An arginine on a loop is the most distinctive residue of this site on a bacterial ethanolamine utilization protein. Beside it lie a short helix and a largely hydrophobic face of β-strands. The binder is a 112-residue nanobody. All structures and binding effects described here come from computational prediction, with no laboratory measurement behind them.

Target sequence: MPDSPFQREDAVEERGSSGNFRGTLEYVPGKQVTLAHVIRNPRKSLCSSVGVDHPGALGLMTITPGEGSIIAADIASKSATVNIEFVDRFTGCLLFTGEVSAVETALRATVQSLKDILGFFPAPITHS

Starting nanobody: EVQLVESGGGLVQAGGSLRLSCVASGINVEDRILAWYRQPPGNERDWVATIIEDITIYADSVKGRFTVSRDNAKNTLYLQMNSLEPEDTATYYCWDMLAKIWGQGTLVTVSS

This is the structural model for those sequences.
């Protein structure tokens, strides 16, 4: 039986190919980043809906369990010059804004820290 | 005020298809961060998919089977569900991230 009720065998096998985490890090059951996405040069209408003016990028995350979004917001804000625009612990959603490089840095650092420190299974970072 | 109204749920046999609709008012669906969530009986709500501008991102459990689309003229978000399995049985909710508004949900039951 796997070490947890959270079955990620296909993802673990892909991660296991990296070697560094197969023997020393176990993901905590039920903890994962389900969405990690950067919107570059967001449309003006989206920016208006968010209530921001001319951000270079928006970073968006969805995290399970939802309380992880609180921790993620703290990490993101400390990792780069970004503004936290929205956090919701019930849905696990986090939205932040800044220049493209800052948003990418914050998102990367947050996914990595949730993985390395708290055992969250990571999501690939996607861009649009 | 923002309102989201889901419809299209029902009873369907495994392997079947169903299309859910989420009609929005008070917002333009093309300008929002919208998502589908589902709540299986007796369980927590699970993320299904998010649509942001022209990008749609799916949970691994539904990739290849579910498709999100918008009809901006009708201000409606759709969830096309194909190859349905009993594990897809849930109440499906449309969600607007920025307004923090859920619809009332529409029940999908997949039977053998």
């Amino acid at each position: 039986m796997p070490d947890s009720p959270f079955q990620r065998e296909d993802a673990v096998e892909e991660r296991g190919s990296s070697g560094n985490f197969r023997g020393t890090l176990e993901y905590v059951p039920g903890k994962q980043v389900t969405l990690a996405h950067v919107i570059r040069n967001p449309r003006k209408s989206l920016c208006s809906s968010v209530g921001v003016d001319h951000p270079g990028a928006l970073g968006l995350m969805t995290i399970t369990p939802g309380e992880g979004s609180i921790i993620a917001a703290d990490i993101a804000s400390k990792s780069a010059t970004v503004n936290i625009e929205f956090v919701d612990r019930f849905t696990g959603c986090l939205l932040f804004t800044g220049e493209v490089s800052a948003v990418e840095t914050a998102l990367r650092a947050t996914v990595q820290s949730l993985k390395d420190i708290l055992g969250f299974f990571p999501a690939p970072i996607t861009h649009s | 005020e923002v309102q989201l109204v889901e419809s299209g749920g029902g009873l369907v046999q495994a392997g079947g298809s169903l299309r859910l609709s989420c009609v929005a008012s008070g917002i333009n669906v093309e300008d929002r961060i919208l998502a589908w969530y589902r709540q299986p009986p007796g369980n927590e709500r699970d993320w299904v998919a998010t649509i942001i501008e022209d990008i749609t991102i799916y949970a691994d459990s539904v990739k290849g089977r579910f498709t999100v689309s918008r009809d901006n003229a009708k201000n409606t978000l759709y969830l096309q569900m194909n190859s349905l399995e009993p594990e897809d049985t849930a109440t499906y909710y449309c969600w607007d991230m920025l307004a923090k508004i859920w619809g009332q949900g529409t029940l999908v039951t997949v039977s053998s």

Numbering runs sequentially along each chain and follows no antibody scheme. Mutations are always in the binder, and each candidate is built on the best design so far.

In the starting model, the binder's CDR2 meets that arginine, target R43, and extends over the target's strand residues L35, H37, I39 and L60. CDR1 sits against the helix at target S45, L46 and S49. CDR3 reaches the same helix at target S49 and V50 and also covers target F86, T91 and C93.

With E53N on the binder, predicted affinity decreases relative to the starting design. In CDR2, E53 hydrogen-bonds to the backbone of target R43 and rests against R43 and L46. The asparagine variant cannot be placed on the target with confidence. Asparagine is one methylene shorter, so it may fail to reach that backbone. The mutation is dropped.

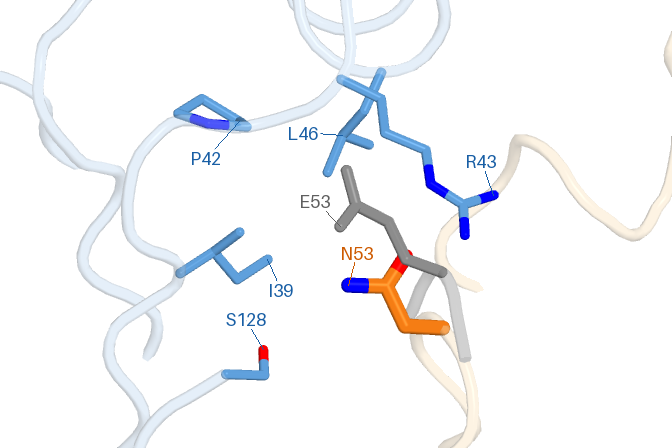
E53N near target R43 and L46, with the old side chain in gray, the new one in orange and target residues in blue. Here and below, any dashes link polar atoms that lie close in one sampled model; some don't hold up in repeat predictions, and the text doesn't count them.

I52F/D54S/L98Q is a probable large impairment on this target. No reliable complex is predicted. The candidate puts a bulky ring where CDR2's I52 meets target H37, I39 and L60, and removes the salt bridge from D54 to target R43. It also makes CDR3's L98 polar where it lies against target S49 and V50. Any of these could be responsible, and none is kept.

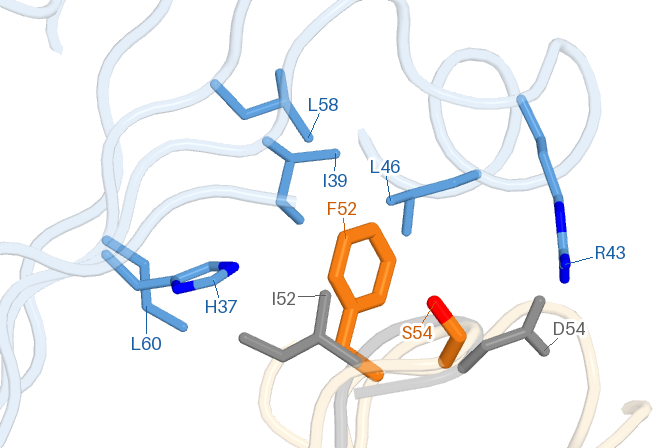
I52F and D54S laid onto the earlier design's pose, with target H37, I39, R43 and L60.

Versus the starting design, the E53Q/I55V variant is probably the stronger binder. Both mutations are in CDR2. Glutamine has the length of glutamate and keeps the hydrogen bond to the target R43 backbone, along with the packing on R43 and L46. V55 touches target S128 just as isoleucine does. These unchanged contacts do not explain the gain, and neither mutation can be credited alone. Both carry forward.

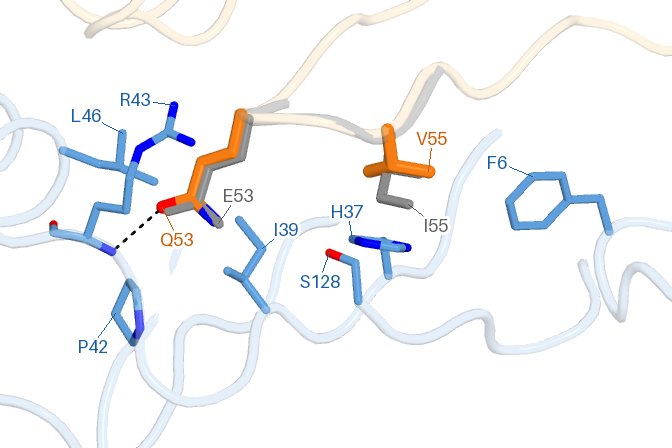
E53Q and I55V with target R43, L46 and S128.

Against the target, the I57V form is predicted to perform worse than the best design so far. I57 in CDR2 spans target L35 and H37, whereas valine reaches only L35. Elsewhere, binder I52 gains target H37 and binder W95 gains target C93, but binder I33 loses target L95 and binder M97 loses target F86. The smaller side chain seems to cover too little of this strand, so isoleucine stays.

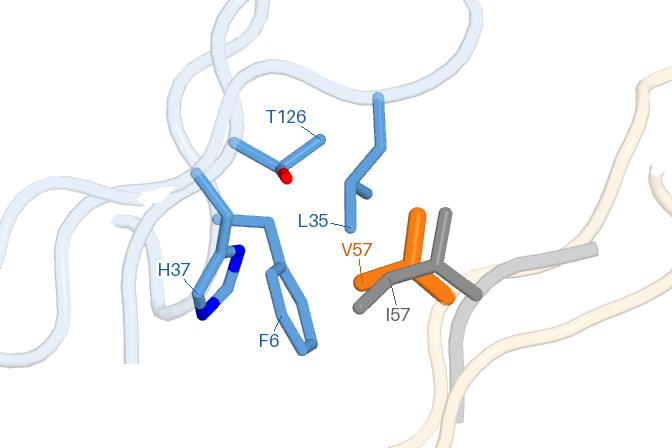
I57V beside target L35 and H37.

With I52M/W95N, modelled affinity falls below that of the best design so far. Methionine at 52 keeps target I39 and L60 and adds H37, while asparagine in CDR3 loses the tryptophan's hold on target T91. Other contacts shift too: binder R32 gains a hydrogen bond to the target S49 backbone, and binder I57 and M97 lose target H37 and L60, respectively. Losing the large ring is a plausible cost, though it is not isolated. The pair is discarded.

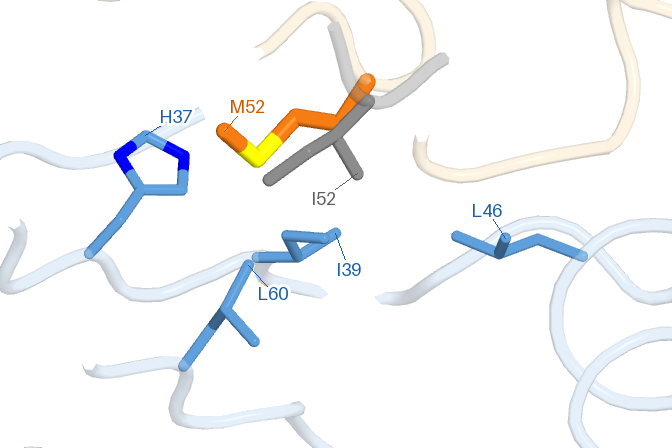
I52M among target H37, I39 and L60.

T50G/L98Q/K100G is probably a severe impairment. The prediction finds no dependable binding mode. Beforehand, T50 in CDR2 rests on target L35, while in CDR3, L98 covers target S49 and V50 and K100 lies against target F86. The glycines remove packing surface and may loosen the backbone, and glutamine is a poorer partner for valine. L98Q has now appeared in two large setbacks, but never alone. Nothing carries forward.

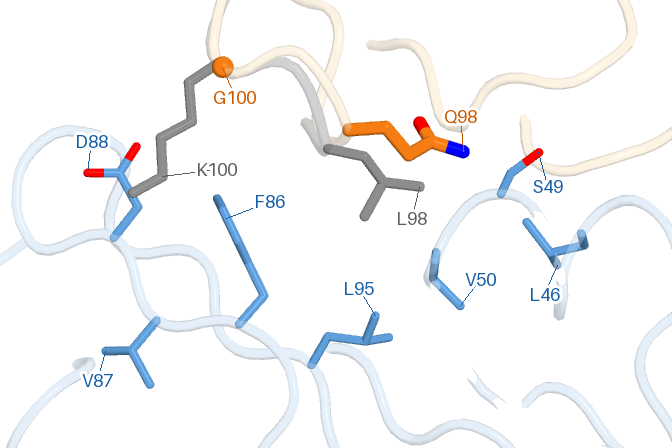
L98Q and K100G near target S49, V50 and F86.

Versus the best design so far, the E30M/Q53R/D54R variant is probably a much weaker binder. Its position on the target becomes uncertain. E30 in CDR1 only grazes target R43, but Q53 hydrogen-bonds to that residue's backbone and D54 pairs with its charge. The candidate removes two acids and adds two arginines there, with binder R70 already close by. Electrostatic repulsion is a likely explanation, and the set is rejected.

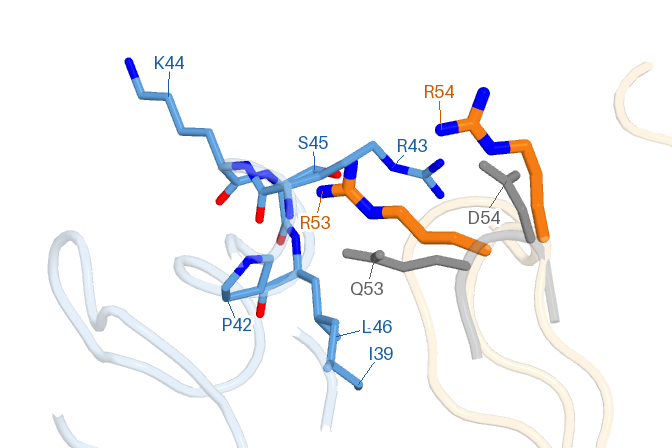
Q53R and D54R laid onto the earlier design's pose, near target P42, R43 and L46.

The R32S/I52V/L98I form is expected to perform better than the best design so far. In CDR1, position 32 trades a marginal contact with target S49 for an equally faint one with L46. V52 keeps target I39 but gives up L60, and I98 keeps target S49 and V50. Meanwhile, binder W95 gains target F86 and binder M97 gains target L95. CDR3 may be settling more closely onto the hydrophobic strands, though no single mutation can take the credit. All three are adopted.

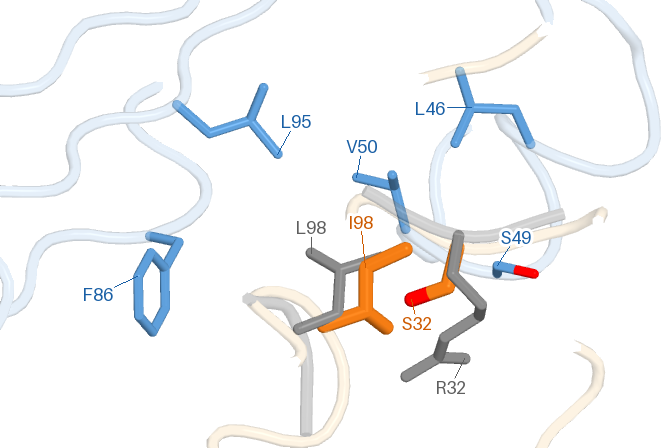
R32S and L98I with target L46, S49 and V50.

With I33L/I98V, predicted affinity drops far below that of the best design so far. I33 in CDR1 bridges target L46 on the helix and target L95 on a strand, but leucine holds only L46. Valine at 98 retains target V50 and loses S49. Binder M97 also loses target L95, while Q53 picks up target P42. Both mutations are chemically conservative, which suggests that exact shape matters where helix meets sheet. Both isoleucines stay.

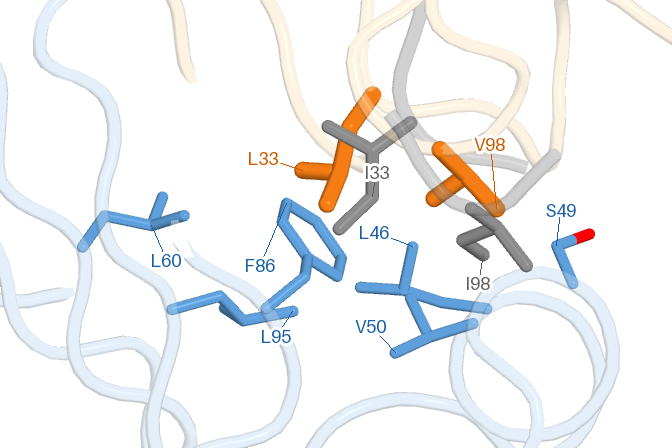
I33L and I98V with target L46, S49, V50 and L95.

I57F is a probable improvement on this target. Phenylalanine contacts the same target residues as isoleucine, L35 and H37, and binder V55 no longer touches target S128. A broad, flat ring may cover the leucine and histidine more fully, which would also fit the poorer result with valine here. F57 joins the best design so far.

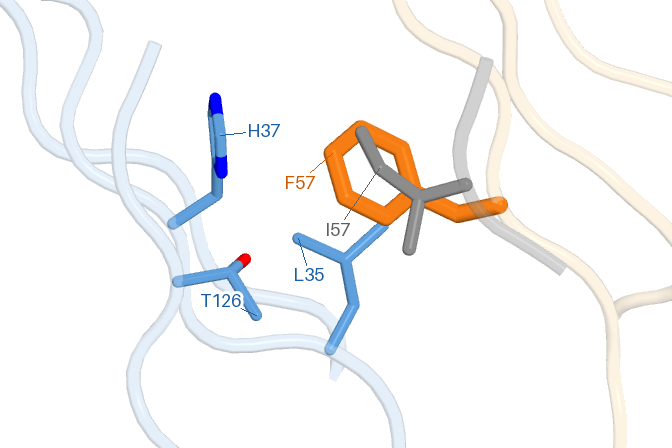
I57F against target L35 and H37.

Versus the best design so far, the D31Y/F57W/I98F variant probably binds far more weakly. No convincing pose emerges. Tyrosine replaces D31 in CDR1, whose side chain hydrogen-bonds to target S45 and whose backbone bonds to target S49. Larger side chains also arrive over target L35 and H37 at position 57, and against target S49 and V50 at position 98. The combined bulk may be too much, but the individual effects are unknown. None is retained.

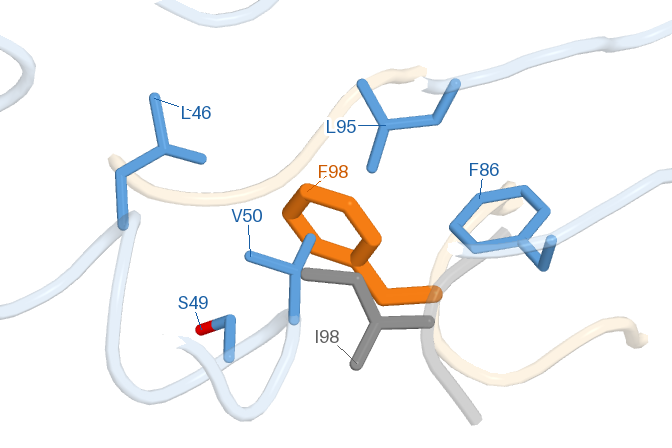
I98F near target L46, S49 and V50.

The D54L form is predicted to perform worse than the best design so far. Leucine cannot form the aspartate's salt bridge with target R43 and finds no stable contact of its own. Binder E30 forms a salt bridge with R43 instead, apparently without making up the loss. This single mutation argues for an acid at 54, and aspartate remains.

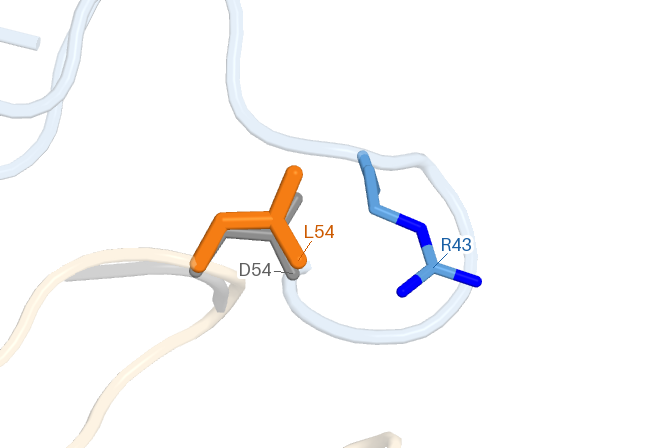
D54L beside target R43.

With Q53E, modelled affinity roughly matches that of the best design so far. The restored glutamate makes the same hydrogen bond to the target R43 backbone and the same contacts with R43 and L46. Together with the asparagine result, this suggests that reach matters more than charge here. It also hints that I55V contributed to the earlier gain, although the background has since changed. Q53 is kept.

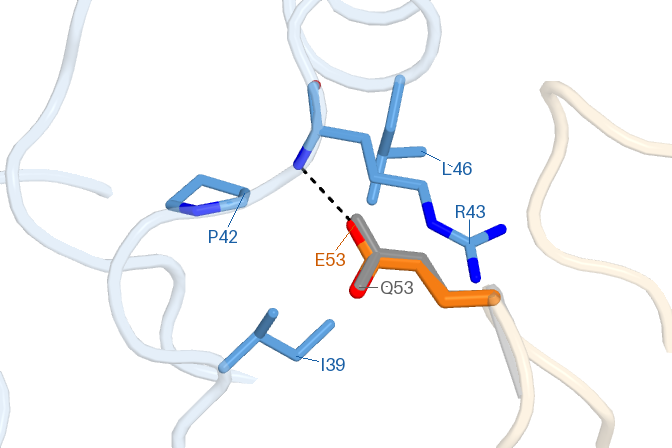
Q53E with target P42, R43 and L46.

D31E/I98T is a probable impairment. The longer glutamate still touches target S45 and keeps its backbone bond to target S49, but the side-chain hydrogen bond to S45 is gone. Threonine at 98 holds target S49 and loses the hydrophobic contact with V50. Either loss could account for the result, and the pair is set aside.

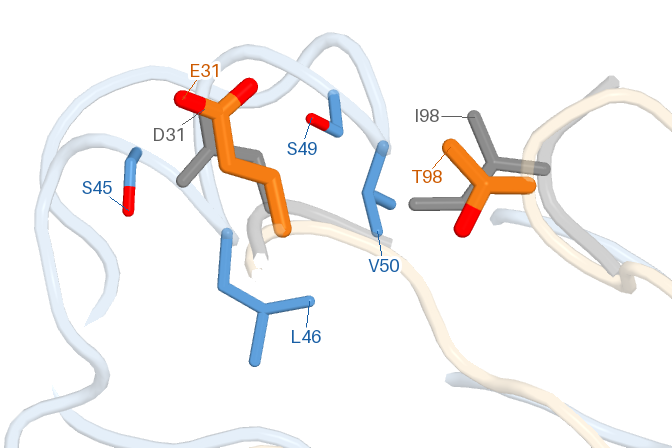
D31E and I98T along target S45, S49 and V50.

Versus the best design so far, the T50D variant is probably much the weaker binder. This one mutation leaves the complex without a trustworthy pose. Binder T50 sits against target L35, so aspartate would press a charge onto a hydrophobic side chain, likely at a high cost in lost hydration. It might also disturb the base of CDR2. Threonine stays.

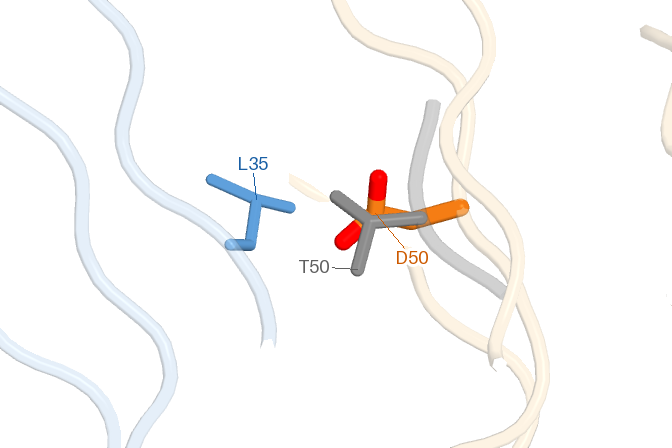
T50D laid onto the earlier design's pose, next to target L35.

The E30K/W95F form is expected to perform worse than the best design so far. Position 30 remains at the fringe of target R43, and phenylalanine at 95 still rests on target T91, so the contacts do not explain the decline. A positive charge near the arginine or a smaller ring over the threonine could each contribute. Neither mutation is carried forward.

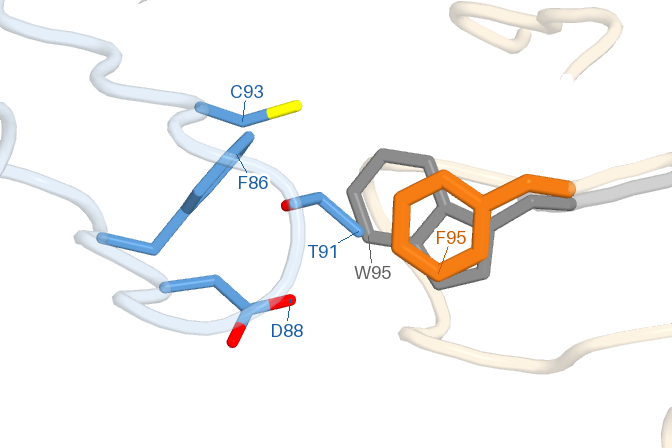
W95F near target F86, T91 and C93.

With V52N/Q53V/M97L, predicted affinity decreases sharply relative to the best design so far. The variant has no well-defined placement on the target. Asparagine brings a polar group to target I39, and valine cannot make a side-chain hydrogen bond to the target R43 backbone. Branched leucine replaces a flexible CDR3 methionine that fits among target L60, F86, C93 and L95. The blame cannot be divided, and all three are dropped.

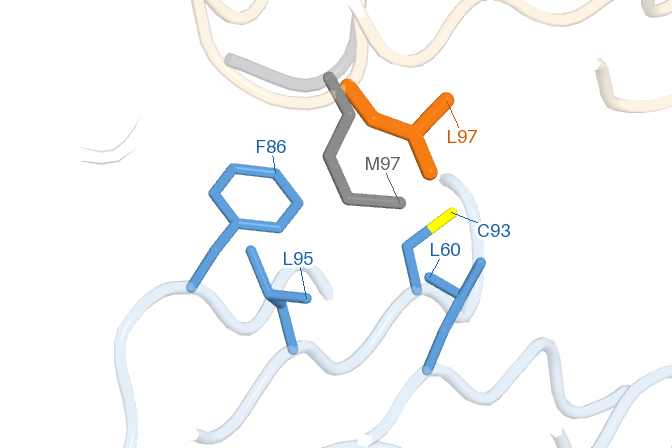
M97L laid onto the earlier design's pose, among target L60, F86, C93 and L95.

The best design overall is the I57F candidate, which carries R32S/I52V/E53Q/I55V/I57F/L98I. It is predicted to bind far better than the starting nanobody, and its interface is modelled with confidence.

Final sequence: EVQLVESGGGLVQAGGSLRLSCVASGINVEDSILAWYRQPPGNERDWVATIVQDVTFYADSVKGRFTVSRDNAKNTLYLQMNSLEPEDTATYYCWDMIAKIWGQGTLVTVSS

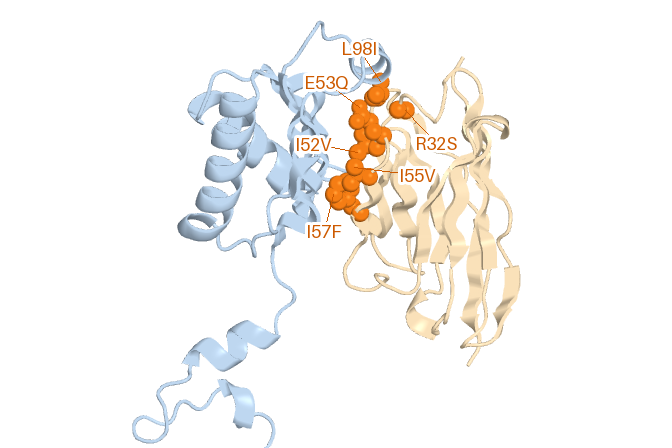
The final complex, with the target in pale blue, the binder in pale orange and side chains that differ from the start as orange spheres.

Around target R43, the predictions favor aspartate at binder position 54 and a polar side chain long enough to reach the backbone at 53, either glutamine or glutamate. Along the target helix, they favor D31 for its hydrogen bond to S45 and I98 for covering both S49 and V50.

Over the target's strands, they favor closely fitting, uncharged side chains: F57 on L35 and H37, T50 on L35, V52 on I39, I33 on L95, and M97 among L60, F86, C93 and L95. Binder W95 covers target T91. The framework contributes as well, though it is never varied: binder Y37 hydrogen-bonds to the target T91 backbone, W102 rests on T91, and W47 lies over target T34, L35 and T62.

The clearest things to avoid, each predicted from a single mutation, are aspartate at 50, shortening 53 or 57, and losing the acid at 54. Combined mutations give weaker warnings against added positive charge near target R43, several bulky aromatics at once, polar residues at 52 or 98, and reshaping 33, 95 or 97.